Edits to a minibinder against a Prevotella ruminicola flagellin domain protein

The binder covers a surface of loops and short helical stretches on this Prevotella ruminicola flagellin domain protein, where hydrophobic side chains lie among charged ones and exposed backbone. The starting design, 79 residues long, meets it mainly through its fourth helix. All structures and effects on binding described here are computed, not measured.

Target sequence: MNTSDTPTEIHQVPSEENVARILSKEWFVKDKLLSVAFALDAGETYLSVNRPAIDTYDSDVSAFVKKHSSYAFDSDSYKRALLNVGDVRSIKVEVGATQMMTDVEVEPRDAHTKSHAGIFTRFQNVNIKKGQILKAGPTAEEISADTVLLEVRKELLALSTVEDCKF

Starting binder sequence: KKKITKKILMELLKEFKKAKKKGLAAIKALEAYVVKNYKVSDVAALVEEVVEDDDDELLEFLDDVAVYYKTNTGEGLFN

Predicted starting complex, target first:
């Protein structure tokens, strides 16, 4: 028997949850967060976040921040951008003249740590990434995924609330 | 890498404004030039030093440069 003897399992983070993007000091100018905080790296197919609703969230984040000094704002503090999952799931970006839409989803990625999750931007059920060329509609109109990703990270910034957090 | 100065930063901002009128390809070419010729951490430090309240376009320029750098080099971009 495989690990999925109930194959209809839900793989999405519930809409009522929040997710937290753990913030680097490098993503601020003075007290203003920049959209770079929500940019995918080369090769990434999702944006890493953590789920505060998971019981190991504090220890997972503490371990991360201890390993990465640019994420520590003081000896016992960090900052996070908090996003409601329902708000994130509501982001729609039109691709080309065909009125086809991207989808933005939030899914657990708990193989790394229990609280780990990803924000995925998808077109036609395929995760998109930096530099990709999307082909839209019956004419195969070529659209840069980078225009989609720009709008998504602007929306994520606008939806987010920056919070000071202590361990 | 070259030394960034306030004069150079203001000239780059002027080029950014022109590039926005031309389109995405011009913007990416400018971002590639900046990342190739300057330490992004030096650019960020100078922007922080000179930015004034409501200087949205200077912040947008830095944000665009930072995104380009992050997405082409990975974590720890400002070293």
């Amino acid at each position: 028997m495989n690990t999925s003897d109930t194959p209809t399992e839900i793989h999405q983070v519930p809409s009522e949850e929040n997710v937290a993007r753990i913030l680097s000091k490098e993503w601020f100018v003075k007290d203003k967060l920049l959209s770079v905080a929500f940019a995918l790296d080369a090769g990434e197919t999702y944006l890493s976040v953590n789920r505060p609703a998971i019981d190991t969230y504090d220890s997972d984040v503490s371990a991360f921040v201890k390993k990465h000094s640019s994420y520590a704002f003081d000896s016992d503090s960090y900052k996070r951008a908090l996003l409601n999952v329902g708000d994130v799931r509501s982001i729609k970006v039109e691709v080309g003249a065909t009125q086809m839409m991207t989808d933005v989803e939030v899914e657990p990625r708990d193989a790394h740590t229990k609280s780990h999750a990803g924000i995925f931007t998808r077109f036609q059920n395929v995760n998109i990434k930096k530099g990709q060329i999307l082909k839209a509609g019956p004419t195969a109109e070529e659209i840069s995924a980078d225009t989609v990703l720009l709008e998504v990270r602007k929306e994520l910034l606008a939806l987010s609330t920056v919070e000071d957090c202590k361990f | 890498k070259k030394k960034i100065t306030k004069k150079i930063l203001m000239e780059l901002l002027k080029e950014f404004k022109k590039a926005k009128k031309k389109g995405l390809a011009a913007i990416k070419a400018l971002e590639a030039y900046v990342v190739k010729n300057y330490k992004v951490s030096d650019v960020a430090a100078l922007v922080e030093e000179v930015v004034e309240d409501d200087d949205d376009e200077l912040l947008e320029f830095l944000d665009d440069v930072a995104v380009y750098y992050k997405t082409n080099t990975g974590e720890g971009l400002f070293n």

Each mutant is made from the running best, initially the starting design, and compared with it. Residues belong to the binder unless assigned to the target.

Mutant 1. Following Ile8Glu, Glu75Lys and Phe78Tyr, the binder is predicted to bind more tightly. Position 8 in helix 1 and position 75 in the tail loop make no lasting contact before or after. Tyr78, also in the tail, rests against target Glu26 as phenylalanine did, and adds hydrogen bonds to target Glu26 and the backbone of target Phe28. These may anchor the tail, although no edit is tested alone. All three are carried forward.

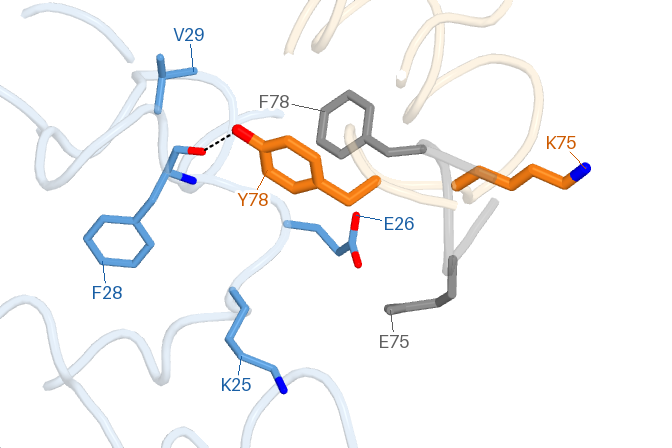
Phe78Tyr and Glu75Lys near target Glu26 and Phe28, with the old binder laid onto the new pose (old side chains gray, new ones orange, target residues blue). Dashes in these pictures mark polar contacts in a single prediction; only those that persist from model to model count as bonds in the text.

Mutant 2. Swapping in Leu59Gln, Leu62Val and Gly76Tyr is expected to leave a much weaker binder. No reliable bound structure emerges. In helix 4, Leu59 lay against target Val29 and Lys32, and Leu62 against target Val29, while tail residue Gly76 only grazed target Glu26. A polar glutamine and a shorter valine may cover this hydrophobic patch poorly.

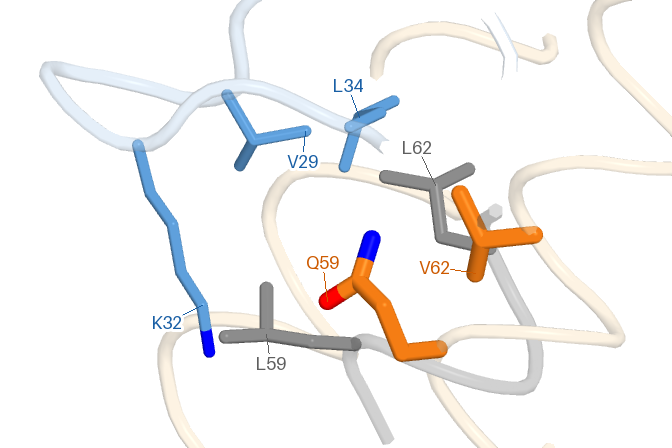
Leu59Gln and Leu62Val beside target Val29, Lys32 and Leu34.

Mutant 3. For binding to the target, Lys70Asn, Gly76Ala and Tyr78Arg are together predicted to be harmful. Lys70 in helix 4 packed against target Trp27 and Val36, hydrogen-bonded to the backbone of target Ala39 and formed a salt bridge with target Asp41. The shorter, neutral asparagine merely brushes that aspartate, a likely cause of the loss. Ala76 and Arg78 both rest on target Glu26, but the tail's backbone bonds to it disappear.

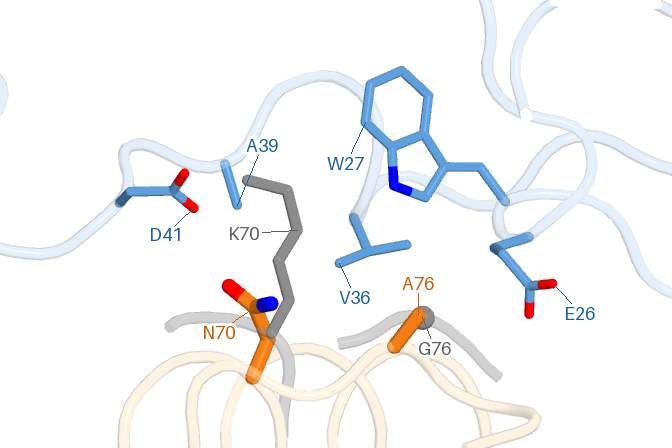
Lys70Asn and Gly76Ala with target Glu26, Trp27, Val36, Ala39 and Asp41.

Mutant 4. With Glu48Asp, Ala66Lys and Gly76Met, predicted binding is about as tight as in the running best. Asp48 in helix 3 keeps the hydrogen bond to the backbone of target Lys30 but no longer reaches target Val29. Lys66 in helix 4 still touches target Val36 and bonds to the backbone of target Glu26, against which Met76 packs. Polar contacts lost elsewhere may offset these additions.

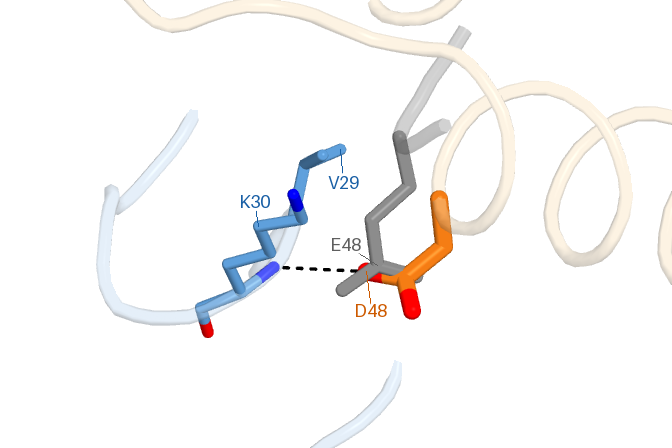
Glu48Asp beside target Val29 and Lys30.

Mutant 5. Introducing Lys28Gln, Ala66Leu and Thr71Glu gives a stronger predicted binder. In helix 2, Gln28 replaces a salt bridge to target Asp146 with a hydrogen bond. In helix 4, Leu66 offers target Val36 more hydrophobic surface than alanine, and Glu71 keeps the packing on target Lys130 while placing a complementary charge nearby. Either could help, but their shares are unresolved. All three edits are retained.

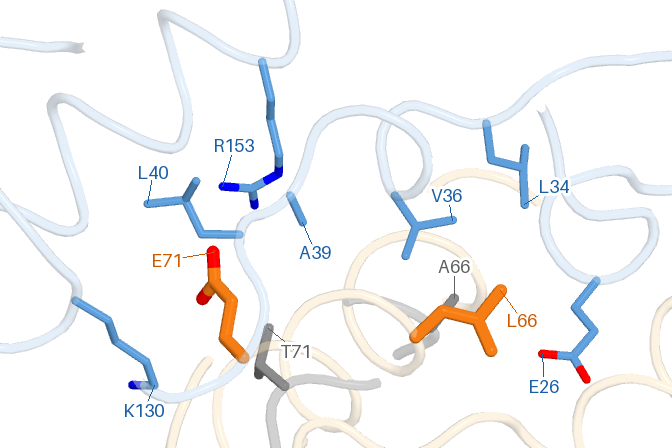
Thr71Glu and Ala66Leu with target residues including Val36, Lys130 and Arg153.

Mutant 6. The pair Asp63Ile and Gly76Gln is computed to be very harmful to binding. The model finds no dependable pose. Asp63 in helix 4 hydrogen-bonded to target Ser35 and to the backbone of target Ser35 and Val36. A carboxylate suits such exposed amides at the start of a helix, and isoleucine cannot accept these bonds. That seems a likelier cause than the change at the lightly engaged position 76.

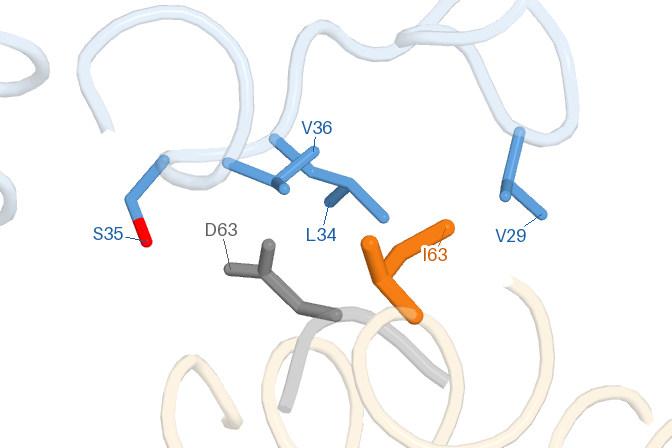
Asp63Ile beside target Leu34, Ser35 and Val36.

Mutant 7. After Val51Leu and Asp56Glu, the binder is expected to hold the target about as tightly as before. Loop residue 51 still packs on target Lys30 and bonds to it through its own backbone, which either side chain allows. Glu56 in helix 4 gives up only a marginal contact with target Lys32.

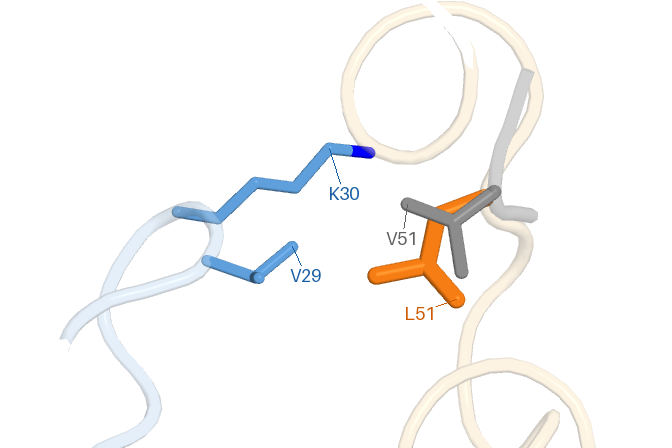
Val51Leu next to target Val29 and Lys30.

Mutant 8. Swapping in Glu48Ile, Val67Thr and Glu71Gln leaves a weaker binder in the prediction. Ile48 keeps contact with target Val29 but loses target Lys30, including the backbone hydrogen bond that a hydrocarbon side chain cannot make. Thr67 in helix 4 stays on target Val36 and Arg153 but leaves target Ala39. New bonds from Gln71 to the backbone of target Leu40 and Ala42 apparently do not compensate.

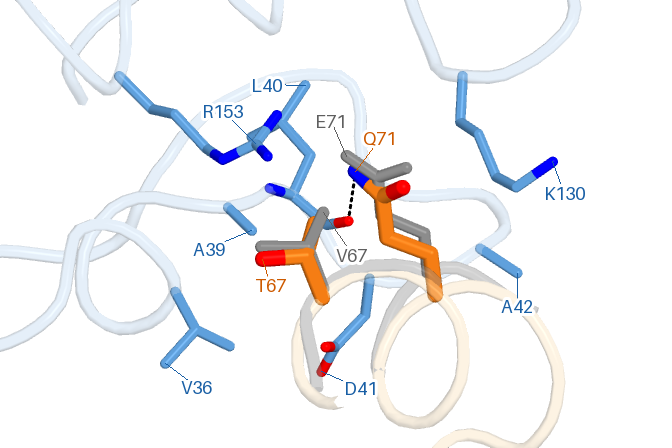
Glu71Gln and Val67Thr with target residues including Val36, Ala39, Leu40 and Ala42.

Mutant 9. For modelled binding, Val51Leu, Glu71Asn and Gly76Ser are harmful in combination. Leu51 keeps its backbone bond to target Lys30 but loses the packing. Asn71 stays on target Lys130 and gains a backbone bond to target Ala42, and Ser76 bonds to target Glu26. Since Leu51 is tolerated in mutant 7, suspicion falls partly on Asn71, but the contacts offer no clear explanation.

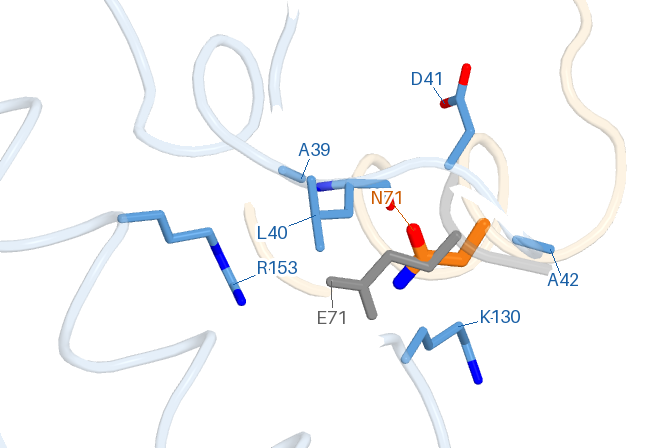
Glu71Asn near target Ala42, Lys130 and Arg153.

Mutant 10. Following Leu66Phe, Lys70Leu and Asn72Pro, the binder is predicted to bind far less tightly. It cannot be placed on the target with confidence. Leucine cannot keep the salt bridge from position 70 to target Asp41, and phenylalanine may crowd target Val36. Proline removes the asparagine that bonded to target Lys130 and may distort the end of helix 4. Any of these could be responsible.

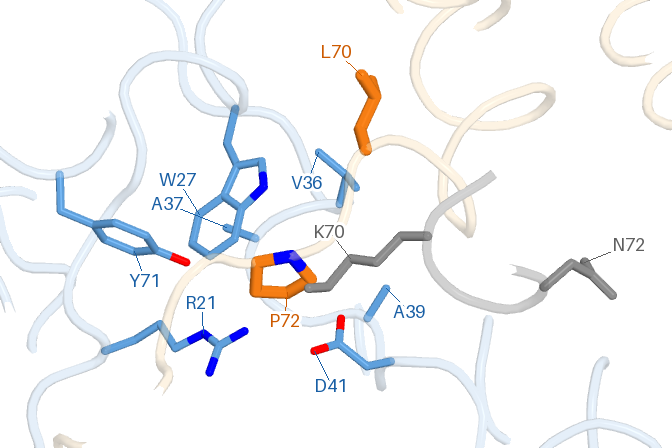
Lys70Leu and Asn72Pro, laid onto the earlier design's pose, near target Val36, Ala39 and Asp41.

Mutant 11. Substituting Gln28Lys, Asp63Glu and Val67Ile is expected to make a much weaker binder. No trustworthy complex results. Lys28 simply restores the starting residue opposite target Asp146. Glu63 keeps its charge, but its extra length may spoil the bonds to target Ser35 and Val36. The larger Ile67 could also fit poorly among target Val36, Ala39 and Arg153.

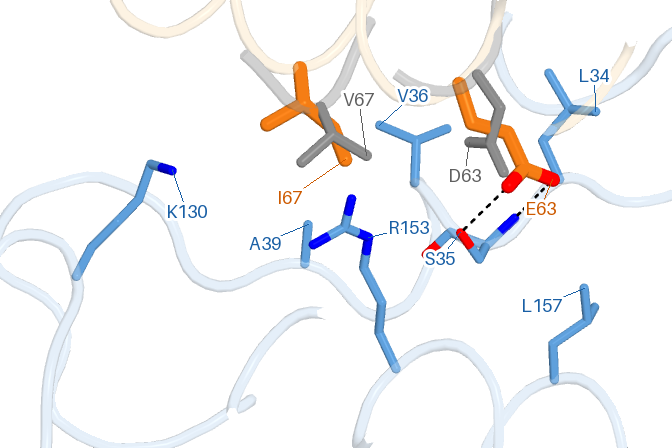
Asp63Glu and Val67Ile with target residues including Ser35, Val36, Ala39 and Arg153.

Mutant 12. Together, Glu48Arg, Leu62Ala and Glu71Val are predicted to be largely inconsequential for binding. Arg48 leaves target Lys30 and bonds instead to the backbone of target Glu26 and Phe28, suggesting that hydrogen bonding matters more here than charge. Ala62 loses contact with target Leu34. Val71 still packs on target Lys130, so an acid seems dispensable there. Leu77 in the tail moves from target Glu26 to target Phe64 and His68.

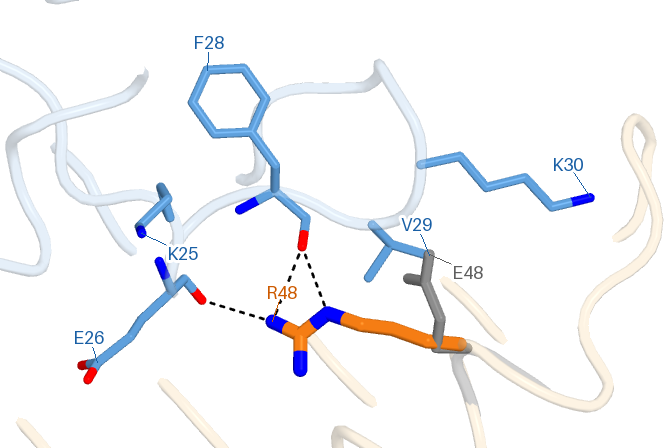
Glu48Arg beside target Glu26, Phe28, Val29 and Lys30.

Mutant 13. With Leu12Phe and Leu66Met, computed binding roughly matches the running best. Position 12 in helix 1 makes no persistent target contact with either residue. Met66 preserves the packing on target Val36 and also reaches target Trp27, so one flexible hydrophobic side chain appears to stand in for another.

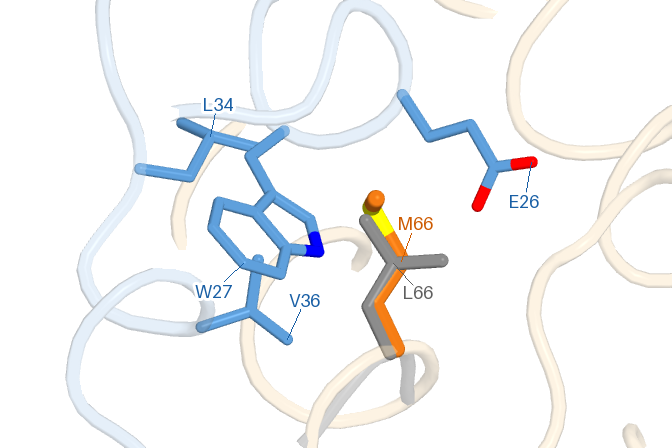
Leu66Met near target Trp27 and Val36.

Mutant 14. Swapping in Ala29Lys, Val67Thr and Gly76Ser leaves an about equally good predicted binder. Position 29 in helix 2 stays clear of the target, and Ser76 bonds to target Glu26. Threonine, shaped much like valine, again keeps target Val36 and Arg153 while losing target Ala39. Its tolerance here points to the other edits in mutant 8.

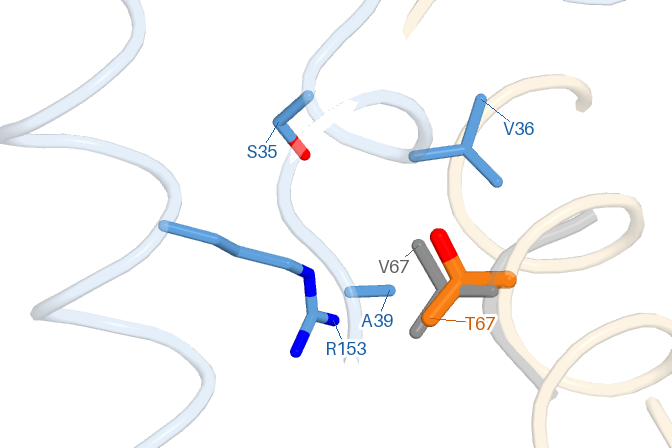
Val67Thr among target Ser35, Val36, Ala39 and Arg153.

Mutant 15. For binding to the target, Ala29Lys and Gly76Ser are expected to matter little. Lys29 again has no steady partner, and the hydrogen bond from Ser76 to target Glu26 brings no evident benefit. Comparison with mutant 14 suggests that Val67Thr itself is close to neutral.

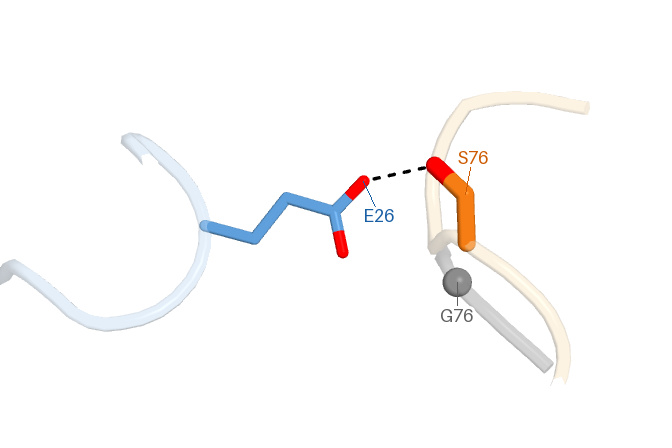
Gly76Ser next to target Glu26.

Mutant 16. Following Glu31Ala and Tyr69Arg, the binder is predicted to bind more tightly. Position 31 in helix 2 remains out of contact, and Arg69 in helix 4 only skims the oppositely charged target Glu26, where tyrosine had no partner. Elsewhere, Glu71 gains a salt bridge with target Lys130, Gly74 forms a backbone bond with target Ala42, and Leu77 moves from target Glu26 to target Phe64. The benefit may be indirect, although a similar tail shift accompanies no gain in mutant 12. Both edits are carried forward.

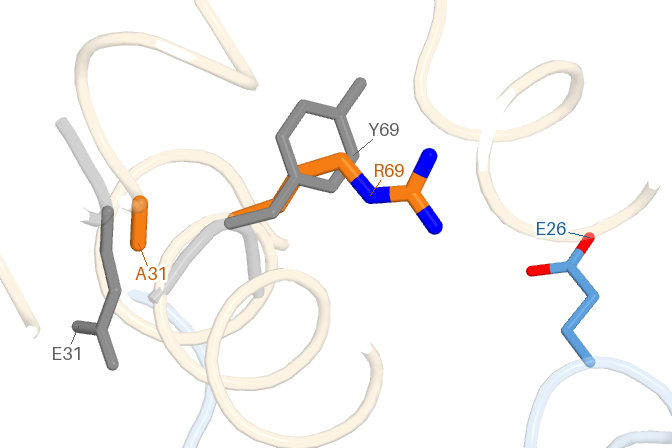
Tyr69Arg and Glu31Ala, with target Glu26.

Mutant 17. Introducing Asp63Met and Leu77Asn is expected to leave a weaker binder. Met63 still touches target Leu34 but forfeits the hydrogen bonds to target Ser35 and Val36. The polar Asn77 remains against target Phe64 and His68 but loses target Tyr71, in an aromatic patch probably better suited to leucine. New contacts from Asn79 apparently do not make up for these losses.

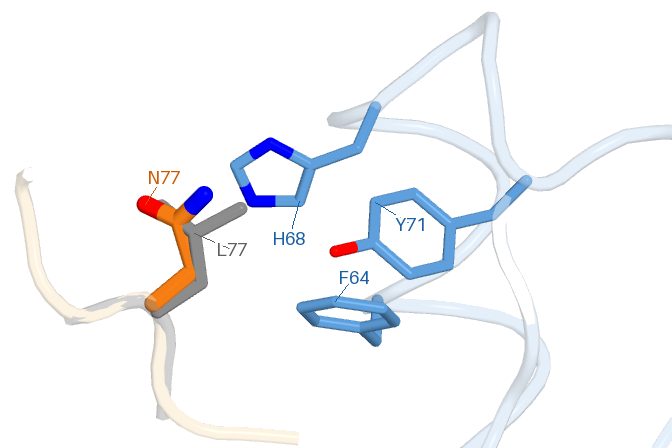
Leu77Asn against target Phe64, His68 and Tyr71.

The best design overall is mutant 16, which combines the edits of mutants 1, 5 and 16. It is predicted to bind far more tightly than the starting design, with a confidently modelled interface.

Final binder sequence: KKKITKKELMELLKEFKKAKKKGLAAIQALAAYVVKNYKVSDVAALVEEVVEDDDDELLEFLDDVLVYRKENTGKGLYN

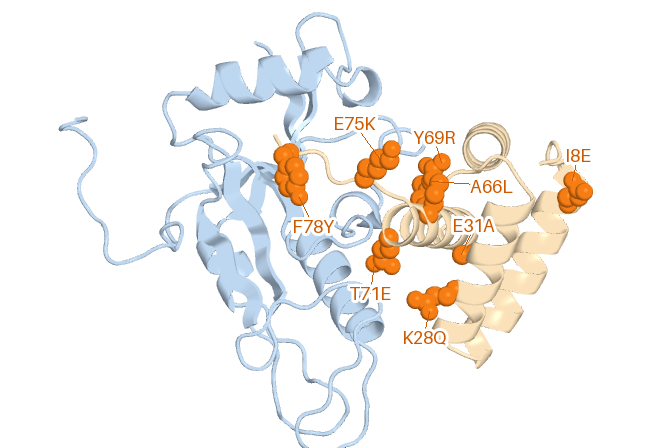
The whole final complex, with the target pale blue, the binder pale orange and side chains that differ from the start as orange spheres.

The predictions favor a binder anchored by helix 4, with aspartate at 63 bonding to target Ser35 and Val36, and lysine at 70 pairing with target Asp41. Every mutant replacing either fares worse, although always alongside other edits. Around these anchors they favor leucine at 59 against target Val29, leucine or methionine at 66 and valine or threonine at 67 against target Val36, and glutamate at 71 near target Lys130 and Arg153, with valine also tolerated.

Outside this helix, they favor a side chain at 48 that can hydrogen-bond to the target's loop backbone, and the best design sets Gln28 against target Asp146. Its tail places Leu77 on target Phe64, His68 and Tyr71, and Tyr78 on target Tyr46, His112 and His116. The changes to avoid, on this evidence, are hydrophobic replacements at 48, 63 or 70, a longer acid at 63, and polar residues at 59 or 77.